# Nanobody mutations at the DsrE interface

The target is sulfur reduction protein DsrE from Burkholderiales: MKKTVIIQLWQASTQAPQLAATPFFFAAAAAAMDMDVEIHALGASVELFIQDNPARHQTIPPMNRRLSDFIDDAIRAGAKIHACSTAMRDRQLVKEDMIAEFGEIIGMVTMLDRATGDGVTVMTF

The starting binder is a 123-residue nanobody: EVQLVESGGGLVQPGGSLRLSCAASGFSIGGPQYIGWVRRAPGKGEELVARIRPYYGITYYADSVKGRFTISADISKNTAYLQMNSLRVEDTAVYYCARIIYDFDTGTDTMIWGQGTLVTVSS

The two are predicted to dock like this:
């Protein structure tokens, strides 16, 4: 049976870019291990997925890769991107503001239901 | 009191340029809302031409104006702008600045409008 990994983004944001790359590396690795991977953005982490946000393209020392390169790698590997409805509402962000690969805006009840499912592992960043 | 005051409209030849301004008061344009330009041509409905989320710098354009119009904002002056280049006769309309707030409960926009500024494109 396929395992499911939910990667919650809390402190990983465009304002802390060195903290933000690692969850996407884990997402890509989990997808490469043939796991179902969901990335759930909470709070300010939703800003990582705003389509024209130049902060997404920050270079991360020492490797000097762009933050968006890590995000794109995870998406290409098959990770699904979802965002907390409260975080989106508080910021007046709608789906049209987000990158094309962006998935769903989902509420906390749905996030908790998915996170507590059988065969699900949650990692929070 | 929330107010939006448009300026910069006028008469211009096809291929010309105009810059519209929208001075906002009673709220910060850097807050959680969009600022947009809606136009109304005779016999046509309203068309959202462009909108901006000034804090994030996110912009959207109607297909009819992409590549020709540029929306921008200066939060320190509480003013939004619409740069209109390569104007065509079909761009003739009254242009309204709007404060746009999405209502997540109804799935619709709530708009507060200015008085409008007339743009006429003709030979």

The site combines the target's helical residues E47, M88 to R91 and D97 with its loop residues I50 and Q92 to V94, offering charges, hydrophobic surface and exposed backbone. Numbering is sequential along each chain and follows no antibody scheme.

All structures and binding changes here are predicted rather than measured. Each candidate is built from and compared with the reference, the best design so far. Mutated residues always belong to the binder.

## Y34->N/R51->W/I58->Y

All three original residues meet target D97: Y34 (CDR1) by a hydrogen bond, and R51 and I58 (CDR2) by a salt bridge and packing, respectively. Here is what the mutations do: they sharply lower predicted affinity. No reliable pose emerges, but lost polar partners for D97 may contribute.

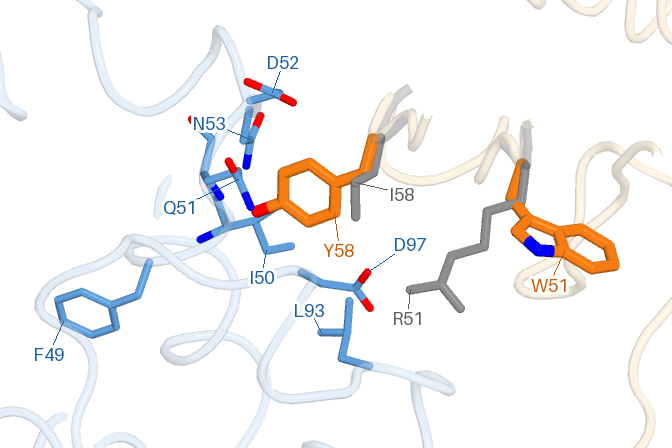
I58->Y and R51->W overlaid on the reference pose near target I50 and D97, with old side chains gray, new ones orange and target residues blue. Dashes in these pictures mark polar contacts in a single prediction; the text follows the consensus of the predictions, so the two can differ.

## Y34->R/R53->H/F104->Y

Y34 and R53 (CDR2) hydrogen-bond to the target backbone at Q92 and R91, respectively, while F104 (CDR3) rests against target R89, Q92 and V94. When these mutations are modeled, the complex is greatly stabilized, and this candidate becomes the reference.

Y104 hydrogen-bonds to the backbone of target L93 and contacts target M88, R89 and I105. H53 keeps the backbone bond, R34 only grazes target V94, and binder Y56 gains contact with target R91. Adding a hydroxyl while keeping the ring at 104 plausibly helps, though no candidate isolates it.

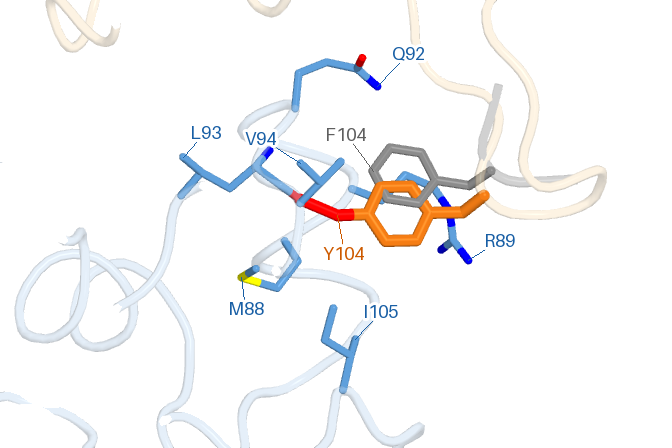
F104->Y beside target M88, R89, L93 and V94.

## Y56->L/Y102->R/D105->Y

Y56 (CDR2) hydrogen-bonds to target E47 and lies against E47, I50, R91 and L93. In CDR3, Y102 covers target V94 and D105 brushes target R89. According to the prediction, this candidate binds far worse than the reference. Its placement is uncertain, so blaming the lost aromatic rings is conjecture.

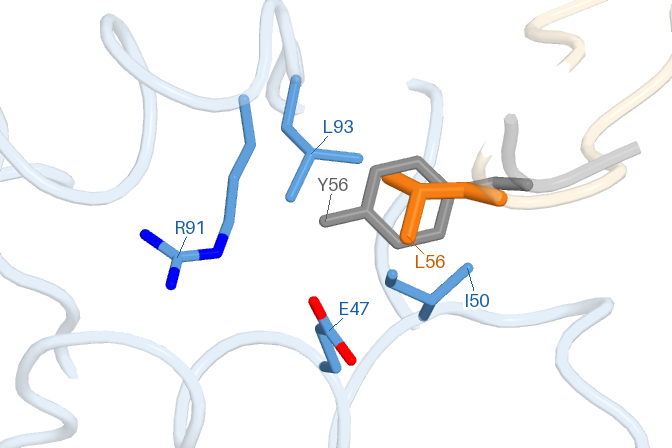
Y56->L among target E47, I50, R91 and L93.

## P32->L/Y56->Q/I101->L

P32 (CDR1) sits against target R91 and Q92, Y56 bonds to target E47, and I101 (CDR3) skims Q92. The expected effect on affinity is strongly detrimental. The model finds no dependable pose; flexible glutamine may be a poor substitute for tyrosine's broad ring.

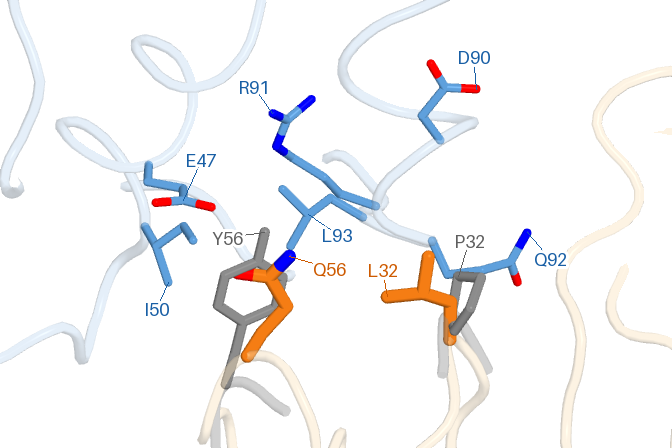
Y56->Q and P32->L near target E47, R91 and Q92.

## Q33->N/H53->Q/Y56->W

Q33 (CDR1) lightly touches target Q92, H53 bonds to the backbone of target R91, and Y56 spans target E47 and L93. For this candidate, predicted binding strength shrinks greatly. The geometry is unresolved, though tryptophan's different shape and missing hydroxyl could matter.

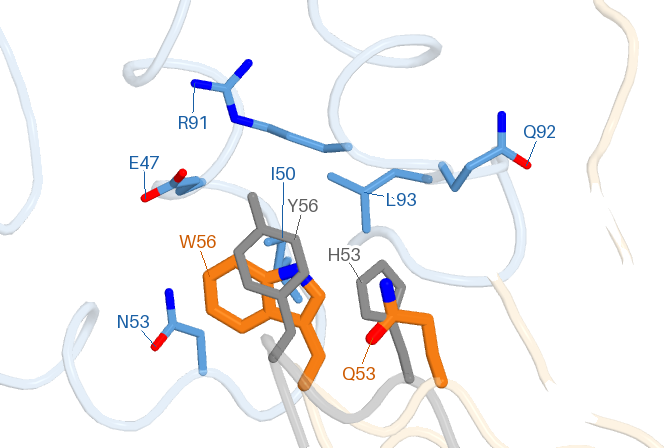
Y56->W and H53->Q near target E47, I50 and R91.

## H53->Q/Y56->F/I101->D

H53 holds the target backbone at R91, Y56 bonds to target E47, and I101 grazes target Q92. In this candidate, the computed association is much weaker than in the reference.

Q53 keeps the backbone bond and F56 keeps the packing, but the hydrogen bond to E47 disappears. That points to the tyrosine hydroxyl, although the new charge at 101 could also be costly.

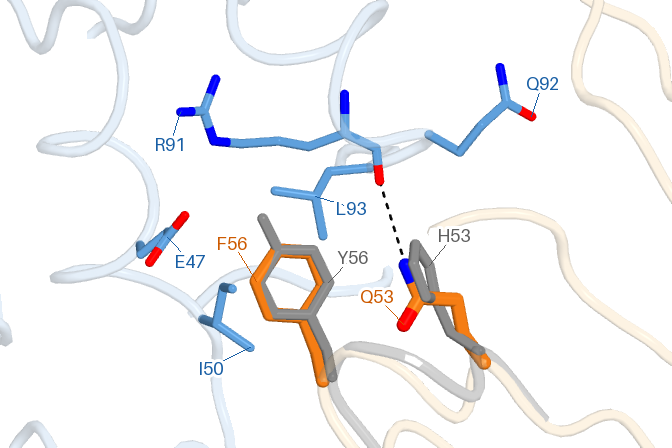
Y56->F and H53->Q beside target E47, R91 and L93.

## H53->F/Y55->R/I101->T

H53 bonds to the backbone of target R91, Y55 (CDR2) has no consistent partner, and I101 just reaches target Q92. These mutations leave predicted affinity about unchanged, and the reference stays.

F53 gives up the hydrogen bond and leans on target Q92, as binder Y104 now does too. New packing may offset the lost bond.

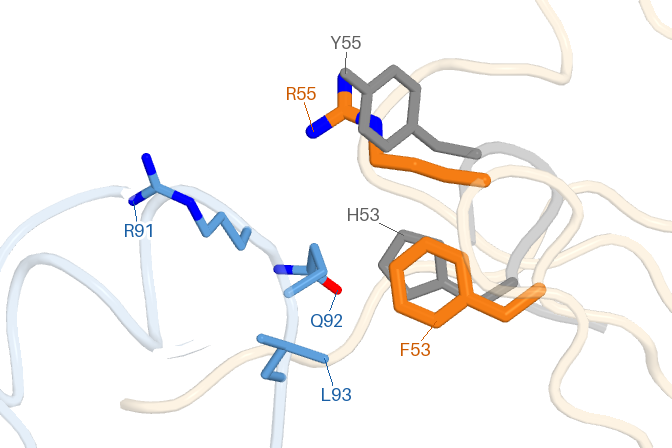
H53->F and Y55->R near target R91, Q92 and L93.

## R51->Y/Y56->H/D105->F

R51 has no lasting contact in this reference, Y56 bonds to target E47, and D105 brushes target R89. When the mutations are modeled, the complex is strongly destabilized.

H56 retains the packing but bonds to the backbone of target R91 instead of to E47, while Y51 and F105 make little or no contact. Histidine may be too short to replace tyrosine's link to E47.

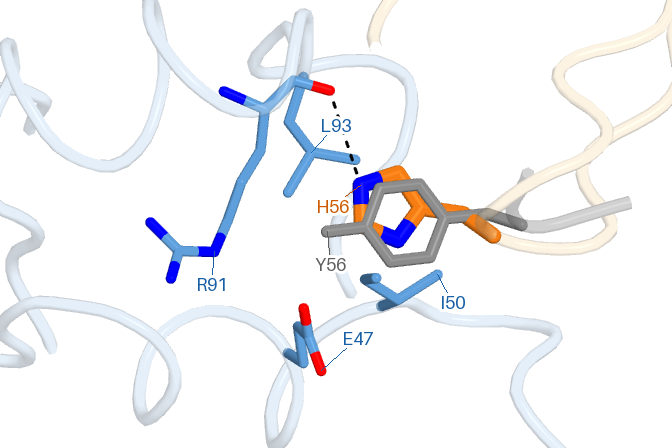
Y56->H among target E47, I50, R91 and L93.

## P32->A/Y56->I/D105->G

P32 and Y56 both rest on target R91, and D105 skims target R89. According to the prediction, this candidate binds much worse than the reference.

I56 keeps target I50 and L93 but loses E47 and R91, A32 makes only glancing contacts, and G105 has no steady partner. Covering the hydrophobic part of the patch alone seems insufficient.

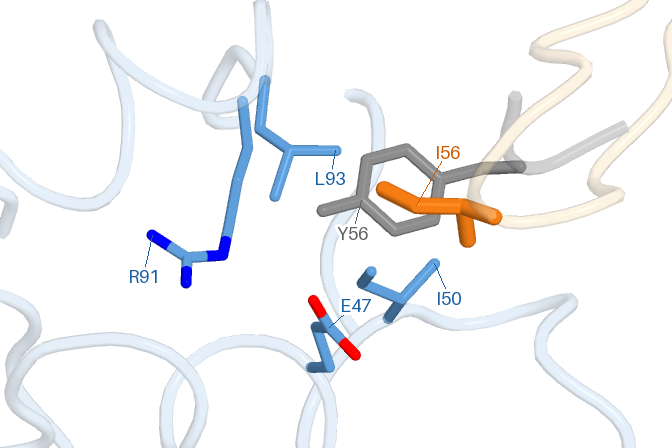
Y56->I among target E47, I50, R91 and L93.

## R51->N/H53->E/Y102->Q

R51 lacks a steady partner and H53 bonds to the backbone of target R91. Y102 covers target V94 and bonds through its own backbone to target Q92. The expected effect on affinity is severely detrimental.

No trustworthy pose results. Charged glutamate cannot donate a hydrogen bond to a backbone carbonyl, and glutamine offers V94 less surface; either might contribute.

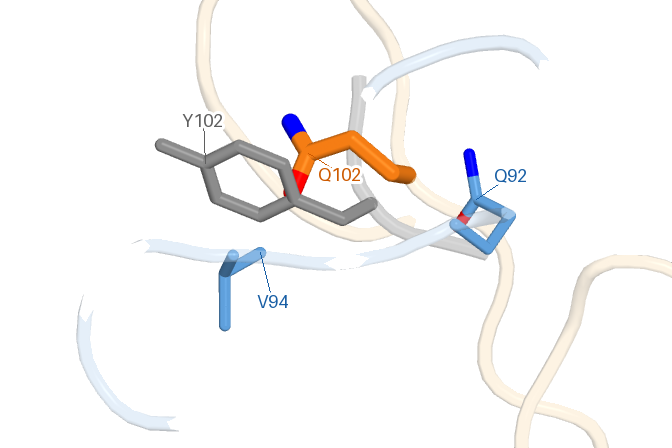
Y102->Q overlaid on the reference pose beside target Q92 and V94.

## Q33->L/Y55->R/I101->T

Q33 and I101 only graze target Q92, and Y55 makes no regular contact. For this candidate, predicted binding strength grows, and it becomes the reference.

The mutated residues' contacts do not explain the gain: L33 and T101 remain marginal, and R55 approaches the like charge of target R91. Elsewhere in this design, binder R34 and D105 form salt bridges with target D97 and R89, respectively, and R34 and H53 bond to the backbone of Q92. An indirect effect on loop positioning is possible.

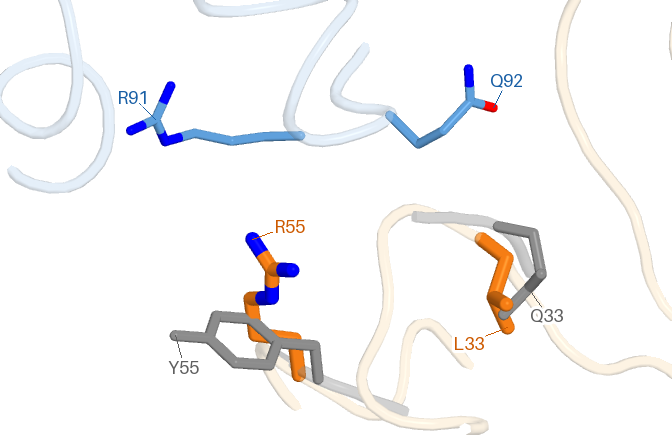
Y55->R and Q33->L near target R91 and Q92.

## R34->T/H53->N/Y102->S

R34, H53 and Y102 all hydrogen-bond to target Q92; R34 also pairs with target D97, and Y102 covers target V94. In this candidate, modeled binding is far weaker than in the reference. The pose is uncertain, but the shorter side chains may fail to reach their partners.

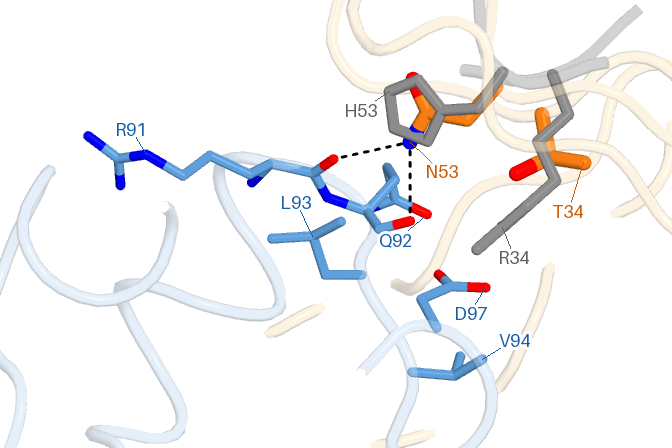
H53->N and R34->T near target R91, Q92 and D97.

## Y56->P/I58->V/Y104->N

Y56 and I58 share target I50, while Y104 lies against target R89 and V94 and bonds to the backbone of L93. These mutations lower predicted affinity steeply. No clear arrangement emerges; lost aromatic surface and proline's backbone constraint are plausible causes.

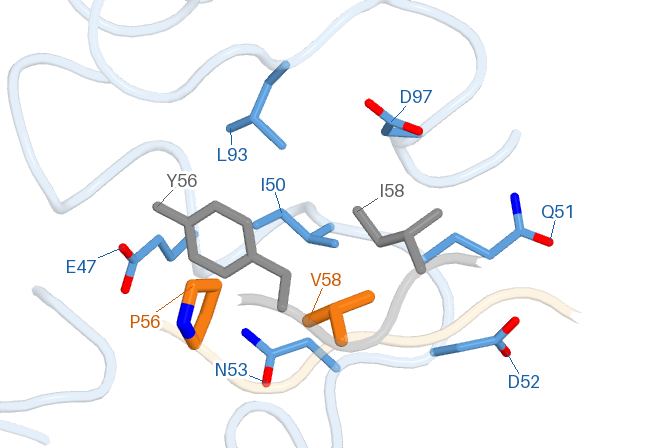
Y56->P and I58->V near target E47, I50 and D97.

## Y56->R/I58->T/T101->A

Y56 bonds to target E47, I58 contacts target I50 and D97, and T101 skims target Q92. When the mutations are modeled, the complex is greatly destabilized, with no convincing pose. Arginine could in principle pair with E47, but may suit neighboring target R91 and L93 poorly.

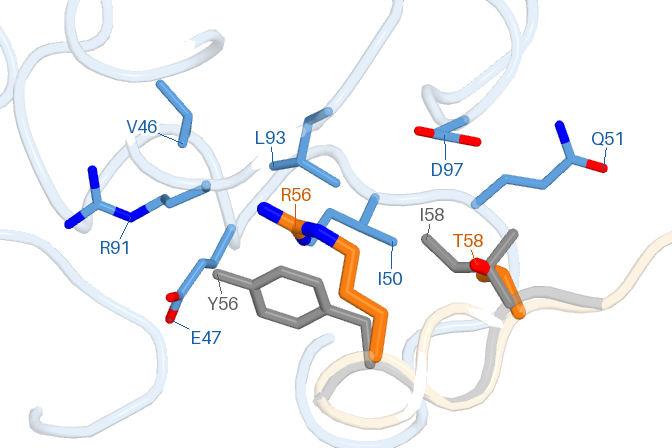
Y56->R and I58->T overlaid on the reference pose near target E47, I50 and R91.

## R55->D/Y56->W/I58->H

R55 lies near target R91, Y56 bonds to target E47, and I58 meets target I50 and D97. According to the prediction, this candidate binds far worse than the reference.

D55 finds no stable partner. H58 gains hydrogen bonds to target Q51 and D97, but W56 loses the E47 bond and the packing against target R91 and L93. The losses at 56 may outweigh the added bonds.

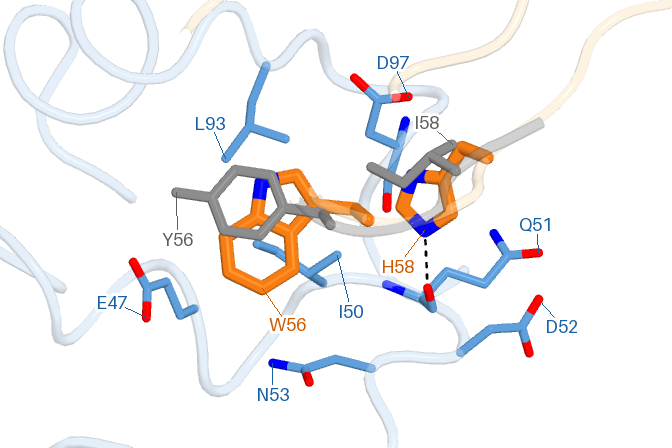
Y56->W and I58->H near target E47, I50, Q51 and D97.

## P32->L/Y56->A/Y102->F

P32 rests on target R91 and Q92, Y56 spans target E47 and L93, and Y102 covers target V94. The expected effect on affinity is highly detrimental. Without a reliable pose the cause stays open, though alanine removes most of the contact surface at 56.

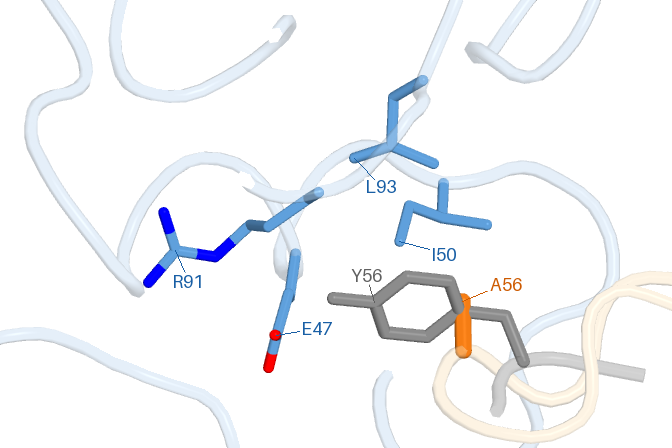
Y56->A among target E47, I50, R91 and L93.

## P32->N/Y56->L/D105->Y

P32 and Y56 contact target R91, and D105 forms a salt bridge with target R89. For this candidate, computed binding strength shrinks sharply.

N32 gains a bond to the backbone of target D90, but L56 cannot hydrogen-bond to target E47 and Y105 loses the salt bridge. Binder H53 also loses its bond to target Q92, and Y104 its packing against target V94. Together these losses probably exceed the gain.

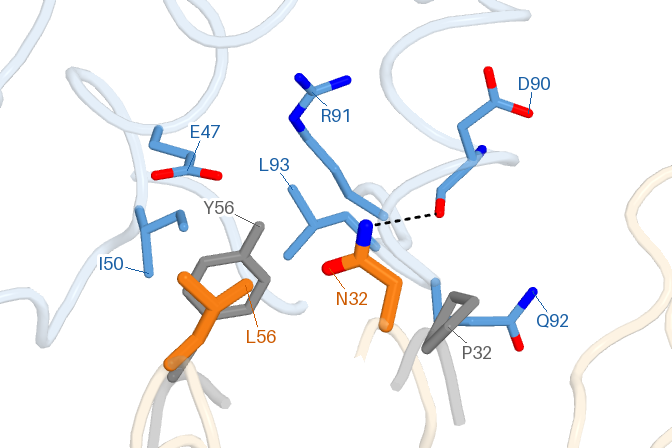
Y56->L and P32->N near target E47, D90 and R91.

## What the predictions favor

The best design carries Y34->R/R53->H/F104->Y and Q33->L/Y55->R/I101->T, and is predicted to bind far better than the start, with a confidently modeled interface.

Its sequence is: EVQLVESGGGLVQPGGSLRLSCAASGFSIGGPLRIGWVRRAPGKGEELVARIHPRYGITYYADSVKGRFTISADISKNTAYLQMNSLRVEDTAVYYCARITYDYDTGTDTMIWGQGTLVTVSS

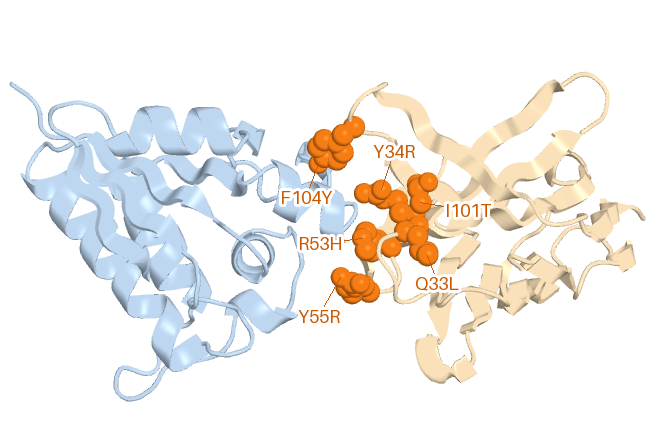
The final complex, with the target pale blue, the binder pale orange and side chains that differ from the start as orange spheres.

The predictions favor a binder that hydrogen-bonds along the target backbone from R91 to L93, here through R34, H53 and Y104. Around these bonds they favor close packing: P32 against target R91 and Q92, I58 against target I50, and aromatic rings at 102 and 104 over target V94. A positive residue at 34 and a negative one at 105 complement target D97 and R89.

The most consistent preference is tyrosine at binder position 56, whose ring covers target I50 and L93 while its hydroxyl can reach E47. Every candidate replacing it fares far worse, although each also carries other mutations. Positions 33, 55 and 101 accept some change. The predictions argue against removing the interface tyrosines, shortening the side chains that reach the target backbone, or giving up the E47 bond for extra contacts elsewhere.